Q: What is the target, and where does the binder sit on it?

A: It is shikimate kinase from Paenibacillaceae, an enzyme that phosphorylates shikimate. The site combines glycine-rich loops, nonpolar patches and charged side chains. The binder is a 66-residue minibinder with two helices and a short C-terminal tail.

Q: The target sequence is: MSDGKPPRHVVLVGFMGTGKSTVSRRLAELLACGTRDVDAEIVKREGEEIAAIFAGRGEGEFRAAETEALRAVLGAEDALVVATGGGAVLSPINRELMVQRGFVVALTADPEQVIARVSQDPDRPLLQGDVRQRVYKLLEDRKGAYDFAHLTIDTTSLSVDEVVERIAQAISRFRTSQHSI

The starting binder is: SESFDADFQRKARYSYRTLEKIVEEKQKKRREENPGLSEEEEKAAEKKDLEEADENLWKLLYFSLS

Predicted structure:
Amino acid sequence: MSDGKPPRHVVLVGFMGTGKSTVSRRLAELLACGTRDVDAEIVKREGEEIAAIFAGRGEGEFRAAETEALRAVLGAEDALVVATGGGAVLSPINRELMVQRGFVVALTADPEQVIARVSQDPDRPLLQGDVRQRVYKLLEDRKGAYDFAHLTIDTTSLSVDEVVERIAQAISRFRTSQHSI
Amino acid sequence: SESFDADFQRKARYSYRTLEKIVEEKQKKRREENPGLSEEEEKAAEKKDLEEADENLWKLLYFSLS
């Protein structure tokens, strides 16, 4: 838990296909700081791929591992840009950690863009059924889930560079407002 | 320059391959441990394994791969 200091990290949340990992790398370059991907941290800590965790140990074990990975990443002393999995925000503990230790940015996109991104790999025979229906259901289930974020950016019509620049400007304004008081 | 979905596609590819391997291992182990299964029983079990893998992939999309 922070010592009452301003949040150290930048945390990207958002649904699949909104570019969290790509944006986090580019933002970290711009801010001259490190970056971490919570999914990668889970794999490192558990010694298993996330798909294997789900298939062998179930959703509950995945969510517990996610919270511990998030706690570890956000406990770092140096500032990081942190990319999170799309469902990380569903846990109240995760939301608390993110807001306490980071400036939280939610990335959103139109459902049709998400569907297009999910559908681009023709070598996915296990994704049977109606992709469109499943994506819209997932987005409906996530309605309001990102409202806790300090900033929300709709990425639908923006380039990666435009998204990164908007985040950097918001961070600068946030830090300046803290000094002005 | 790298697109919004490049890392998503990489993660999805690893997930598909991992789930496919798990299904193959379950089917092999079932046949080895249950040589007396009828063709109908084997087909039903294989269908169930594939349905479970598909659902796990959707859970990954829901909880992780974004």

How are the mutants judged?

A: Each is compared with the baseline, the best design so far. All structures and binding outcomes are predictions from modeled complexes, not measurements.

Q: What does Y62E+L65S do?

A: The pair is predicted to improve binding and becomes the baseline. In the second helix, Glu62 keeps tyrosine's contact with target Leu138 and adds a salt bridge to target Arg142. In the tail, Leu65 only grazes the target, whereas Ser65 hydrogen-bonds to target Ser21, Asp37 and Asp39. Both seem suited to their polar neighbors, but neither can be credited alone.

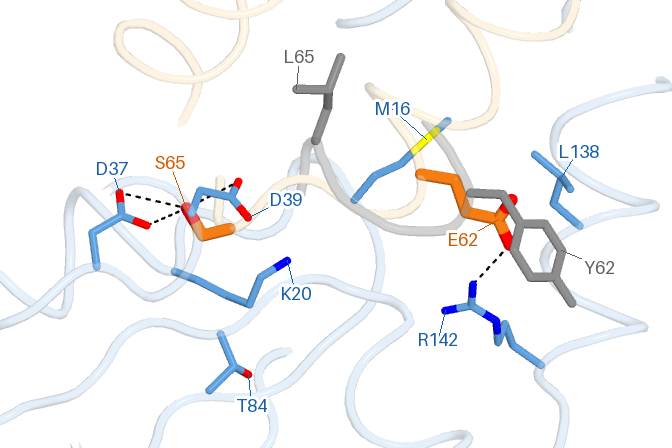
Y62E+L65S, with old side chains in gray, new ones in orange and target residues, including Asp37, Asp39 and Arg142, in blue. Here and below, any dashes link polar atoms that lie close in one sampled model; a bond that most other predictions lack is treated as absent in the text.

Q: How about R13K+S64Q+S65N?

A: This mutant is expected to hurt, so the baseline stays. Position 13 remains at the fringe of the interface. Gln64 adds contact with target Asp39 and Ile50 but loses a backbone hydrogen bond to target Lys20. Asn65 lacks serine's side-chain bond to target Asp39. The larger amides may fit the tail's surroundings less well.

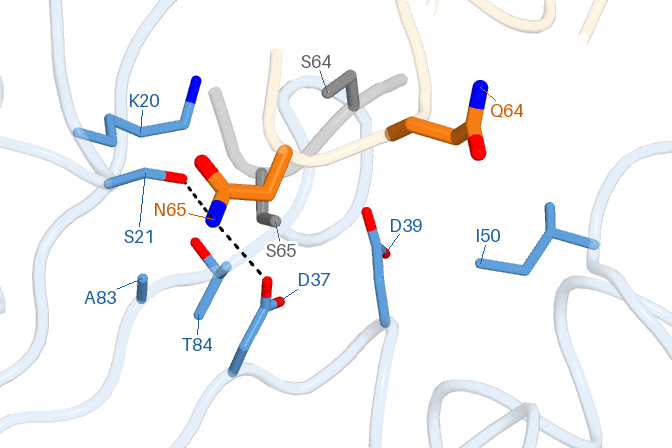
S64Q+S65N near target Lys20, Asp37, Asp39 and Ile50.

Q: And K11A+D54L+L61K?

A: It is predicted to impair binding severely and is dropped. No reliable bound arrangement emerges, so only the old contacts offer clues. Lys11 pairs with target Asp37 and Asp39, Asp54 hydrogen-bonds to the target backbone at Leu127 and Gln128, and Leu61 rests against that same leucine. Removing polar partners while putting charge into a nonpolar contact could all contribute.

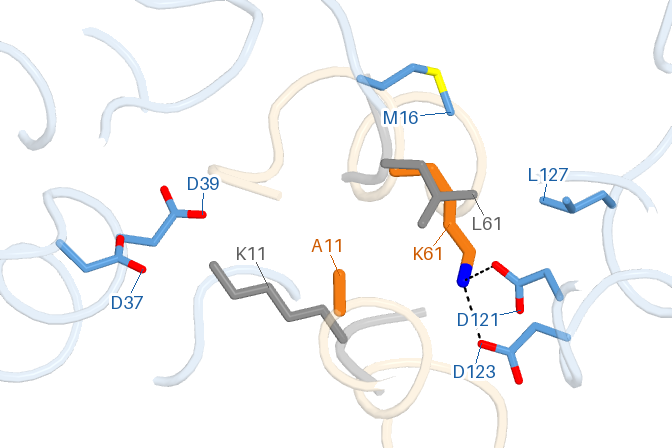
K11A+L61K with target Asp37, Asp39 and Leu127.

Q: What happens with S66V?

A: Predicted binding is about the same, and the baseline stands. The terminal serine hydrogen-bonds to target Gly19 and Ser21, while valine bonds through its backbone to target Gly17 and Thr18. This looks like an even trade.

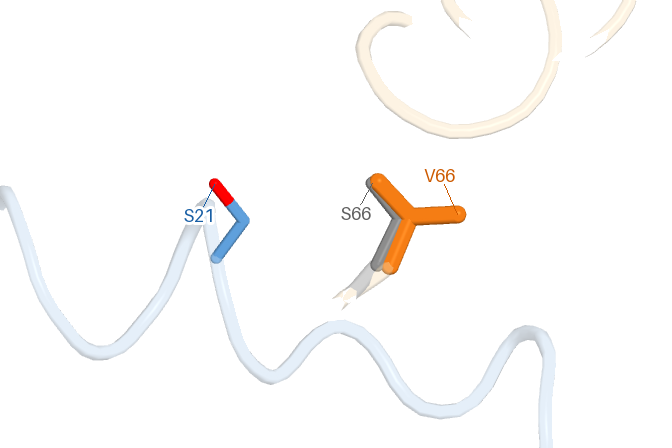
S66V beside target Ser21.

Q: What about F4E+F8Y?

A: These mutations are expected to hurt badly and are not kept. Near the binder's N-terminus, Phe4 lies against a patch including target Val23, Leu158, Val160 and Val163. Phe8, in the first helix, touches target Met16 and Val118. A carboxylate and a hydroxyl probably suit such greasy surfaces poorly, though the mutant's placement is too uncertain to show new contacts.

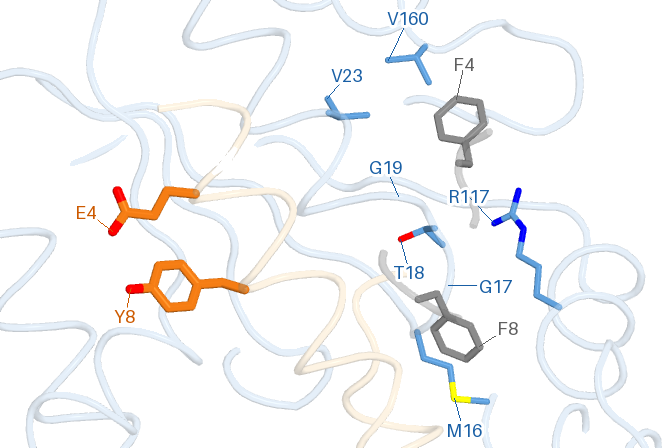
F4E+F8Y laid onto the earlier design's pose, near target Met16, Val23, Arg117 and Val160.

Q: How does F8Q+L50M+L61Y fare?

A: It is predicted to impair binding greatly, so the baseline holds. Again there is no dependable model of the complex. Glutamine removes the Phe8 ring from target Met16 and Val118, and tyrosine adds bulk where Leu61 meets target Leu127. Leu50 hardly reaches the target, which makes the other two likelier causes, though none is isolated.

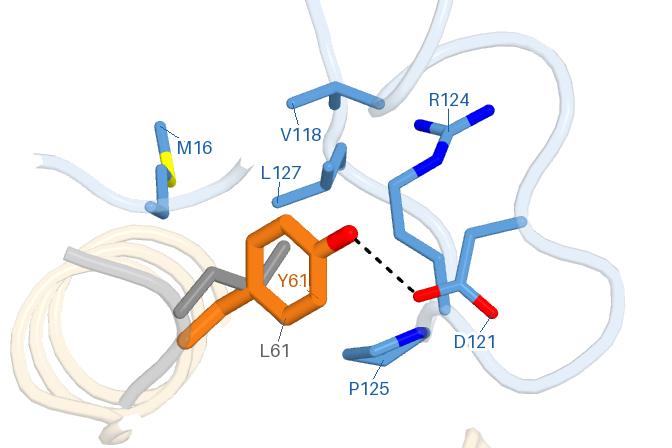
L61Y among target Met16, Val118, Arg124 and Leu127.

Q: What does E55W do?

A: It is expected to hurt and is set aside. Glu55, in the second helix, forms a salt bridge with target Arg134, while tryptophan finds no lasting partner. Losing the charge pair is the likely cost.

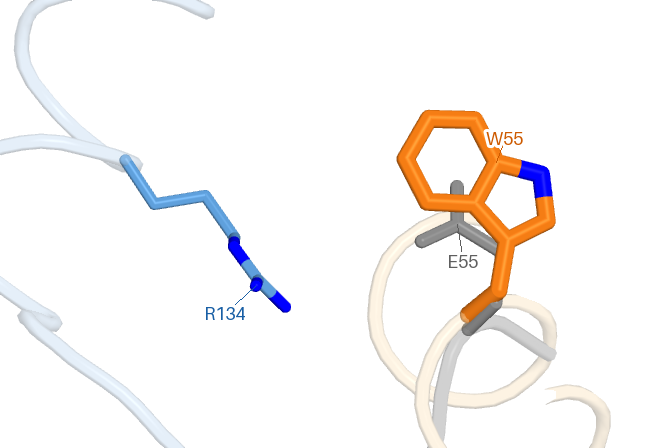
E55W beside target Arg134.

Q: And L60Y+S66M?

A: The pair is predicted to impair binding sharply and is discarded. Leu60 touches target Ile50, Ala51 and Phe54, but Tyr60 retains only the isoleucine. Met66 trades serine's hydrogen bonds for a backbone bond to target Gly17, and binder Lys11 loses its salt bridge to target Asp39. The added bulk may shift how the binder sits.

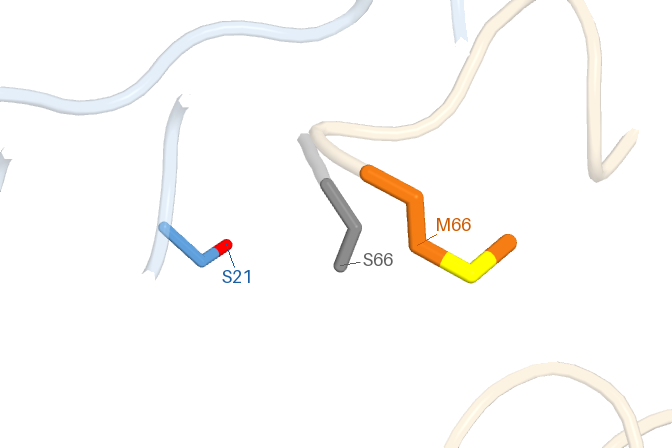
S66M beside target Ser21.

Q: What comes of Q9R+Y16R+D54N?

A: Little change in binding is expected, and the baseline remains. Arg9 still bonds to target Gln120, and Asn54 bonds to the same target loop as Asp54. Replacing Tyr16 with arginine gains a salt bridge to target Asp121 but brings positive charge near target Arg124, effects that may cancel.

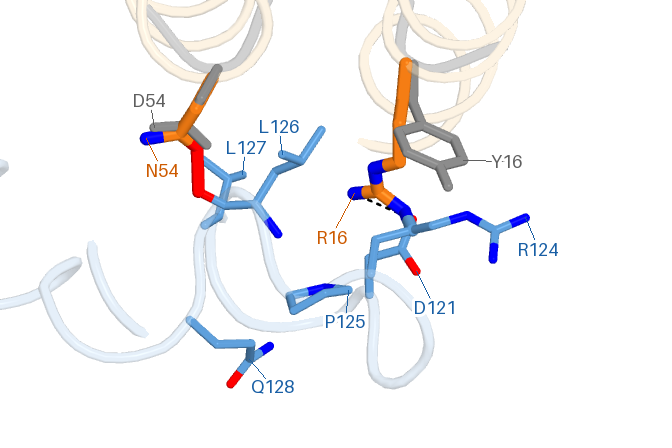
Y16R+D54N with target Asp121, Arg124, Leu126 and Gln128.

Q: How about F8W?

A: Tryptophan is predicted to impair binding, so Phe8 stays. The new ring keeps contact with target Gly17 and Val118 but loses target Met16 and Arg117. Shape seems to matter here more than sheer nonpolar area.

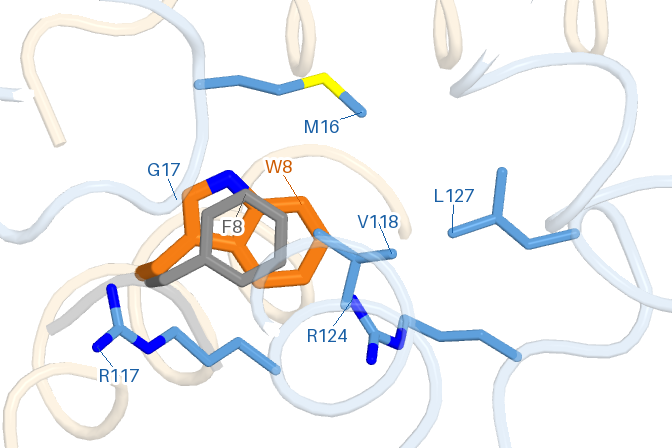
F8W among target Met16, Gly17, Arg117 and Val118.

Q: What about A53Q+S66V?

A: Together they are expected to help, and both enter the baseline. Ala53, in the second helix, touches target Leu126, whereas Gln53 has no steady contact. Val66 makes a backbone bond to target Gly17, and binder Asp54 and Trp58 gain contacts with target Gln128. Since S66V alone is neutral, A53Q appears to matter, by itself or with valine, but its own contacts do not explain why.

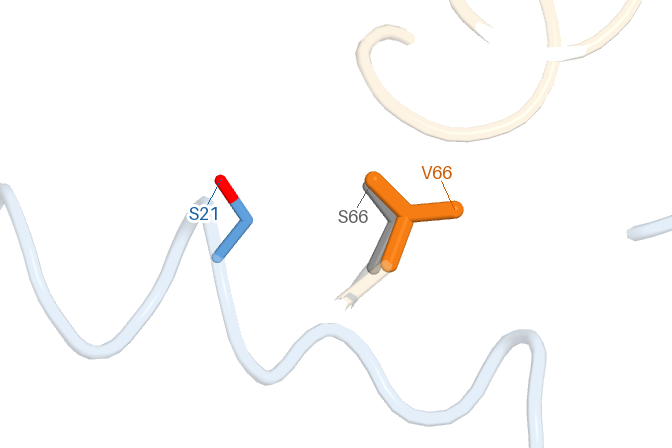
S66V next to target Ser21.

Q: What is the effect of Y14R+S65A?

A: This mutant is predicted to impair binding and is not carried forward. Tyr14, in the first helix, hydrogen-bonds to target Glu49, which arginine scarcely reaches despite its opposite charge. Ala65 keeps backbone bonds but has no hydroxyl for target Asp37 and Asp39. Either loss could be responsible.

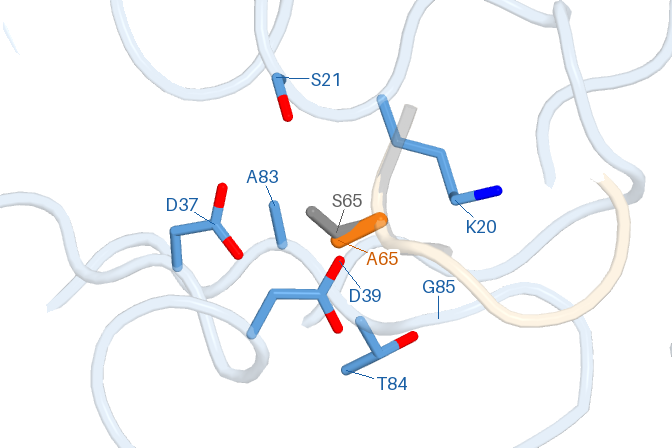
S65A with target Ser21, Asp37, Asp39 and Ala83.

Q: And D5S+R13I+V66R?

A: The combination is expected to hurt, leaving the baseline unchanged. Ser5 stays against target Arg117 and adds a hydrogen bond to target Gln120, while Ile13 preserves contact with target Leu126. Arg66 loses the backbone bond to target Gly17 and only brushes its neighbors. A long, charged terminal residue may be the problem, though it is not tested alone.

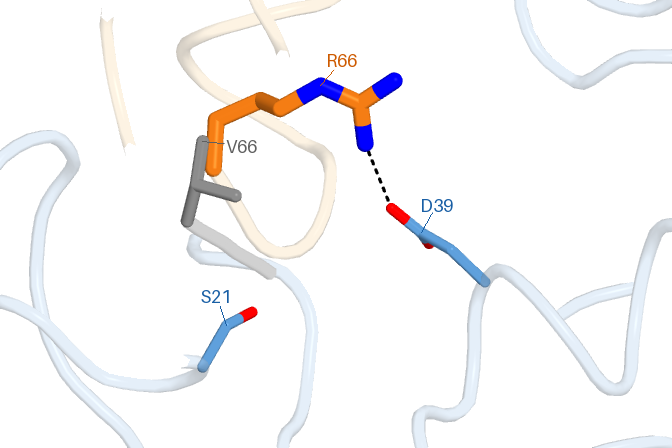
V66R near target Ser21 and Asp39.

Q: How does F4I+I22M compare?

A: Binding is predicted to stay roughly level, so neither mutation is adopted. Ile4 keeps target Arg117 and Val160, gives up the rest of phenylalanine's patch, and picks up target Gly19 and Thr22. Met22 touches target Ala52 and Ala55 just as Ile22 does. Both positions appear to tolerate these nonpolar swaps.

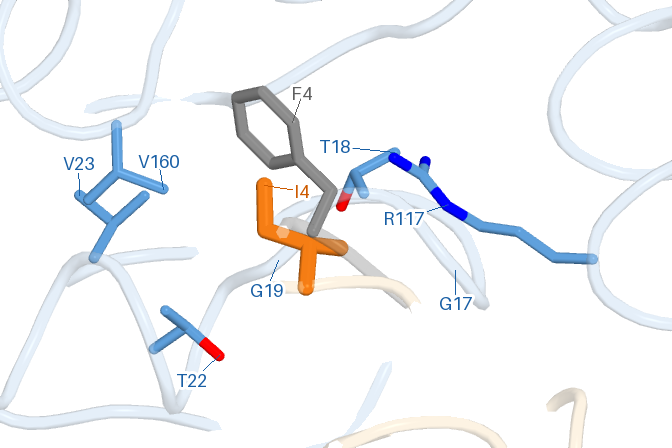
F4I among target Gly19, Thr22, Arg117 and Val160.

Q: What does L60A do?

A: It is predicted to improve binding and joins the baseline. In the second helix, Leu60 touches target Ile50 and Ala51, while alanine touches only the latter. Losing a contact does not itself explain a gain, but a smaller side chain might let the helix settle more comfortably, consistent with the poor showing of the Tyr60 mutant.

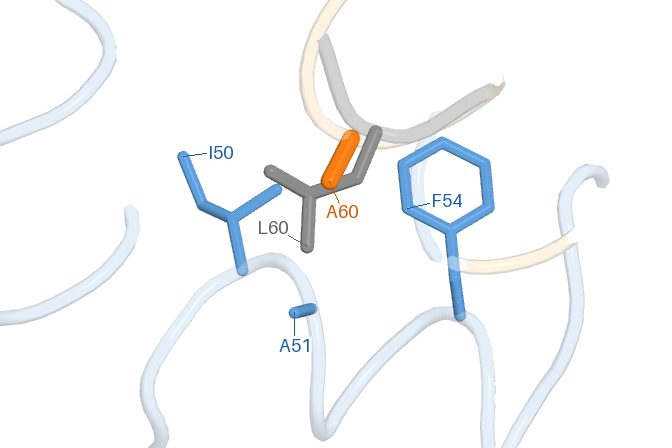
L60A beside target Ile50, Ala51 and Phe54.

Q: What about D5S+Y16R+T18V?

A: These first-helix mutations are expected to help, and all are kept. Position 5 trades a salt bridge with target Arg117 for a hydrogen bond to target Gln120. Arg16 replaces tyrosine's packing with a bond to the backbone of target Pro125, though it lies near the like charge of target Arg124. Val18 keeps target Glu49 but loses target Ala51 and Ala52. The new hydrogen bonds may contribute, but D5S and Y16R also appear in mutants that bring no gain, so the cause is unresolved.

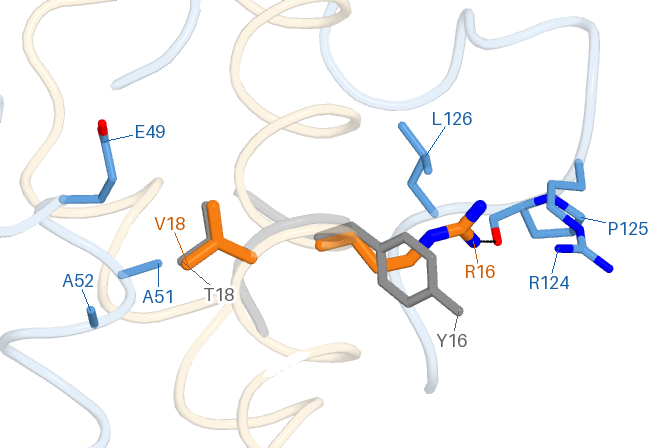
Y16R+T18V with target Glu49, Ala51, Arg124 and Pro125.

Q: And F63Y?

A: It is expected to make little difference, so Phe63 stays. At the end of the second helix, either ring sits among target Phe54, Phe62, Arg63 and Leu90. Tyrosine adds a hydrogen bond to target Glu59, which perhaps only repays the cost of taking its hydroxyl out of water.

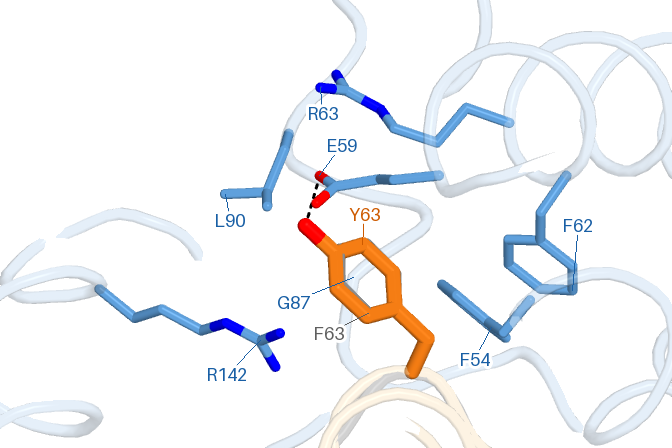
F63Y among target Phe54, Glu59, Phe62 and Leu90.

Q: Which design is best overall?

A: The one carrying D5S+Y16R+T18V+A53Q+L60A+Y62E+L65S+S66V. It is predicted to bind far better than the start, and its interface is modeled with confidence.

Its sequence is: SESFSADFQRKARYSRRVLEKIVEEKQKKRREENPGLSEEEEKAAEKKDLEEQDENLWKALEFSSV

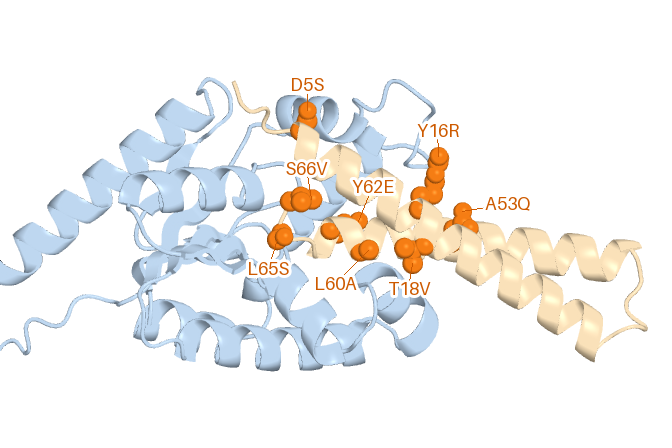
The whole final complex, with the target in pale blue, the binder in pale orange and side chains that differ from the start as orange spheres.

Q: What does this target want from a binder?

A: The predictions favor well-fitted nonpolar anchors: binder Phe4 on the patch around target Val160, Phe8 against target Met16 and Val118, and Phe63 beside target Phe54 and Leu90, with binder Leu57 and Trp58 covering target Leu127. Isoleucine appears acceptable at position 4 and tyrosine at 63, while position 8 does best with phenylalanine.

Around these anchors, the models favor complementary charges, with binder Lys11 facing target Asp39 and binder Glu55 and Glu62 near target Arg134 and Arg142. They also prefer compact residues in and near the binder's tail: alanine at 60, serine at 64, a serine at 65 to bond with target Asp37 and Asp39, and valine or serine at 66.

They argue directly against tryptophan at binder position 8 or 55. With less certainty, since the evidence comes from combined mutations, they also disfavor charge at 4 or 61, polar groups at 8, the loss of Lys11 or Tyr14, and bulky side chains at 60 or in the tail.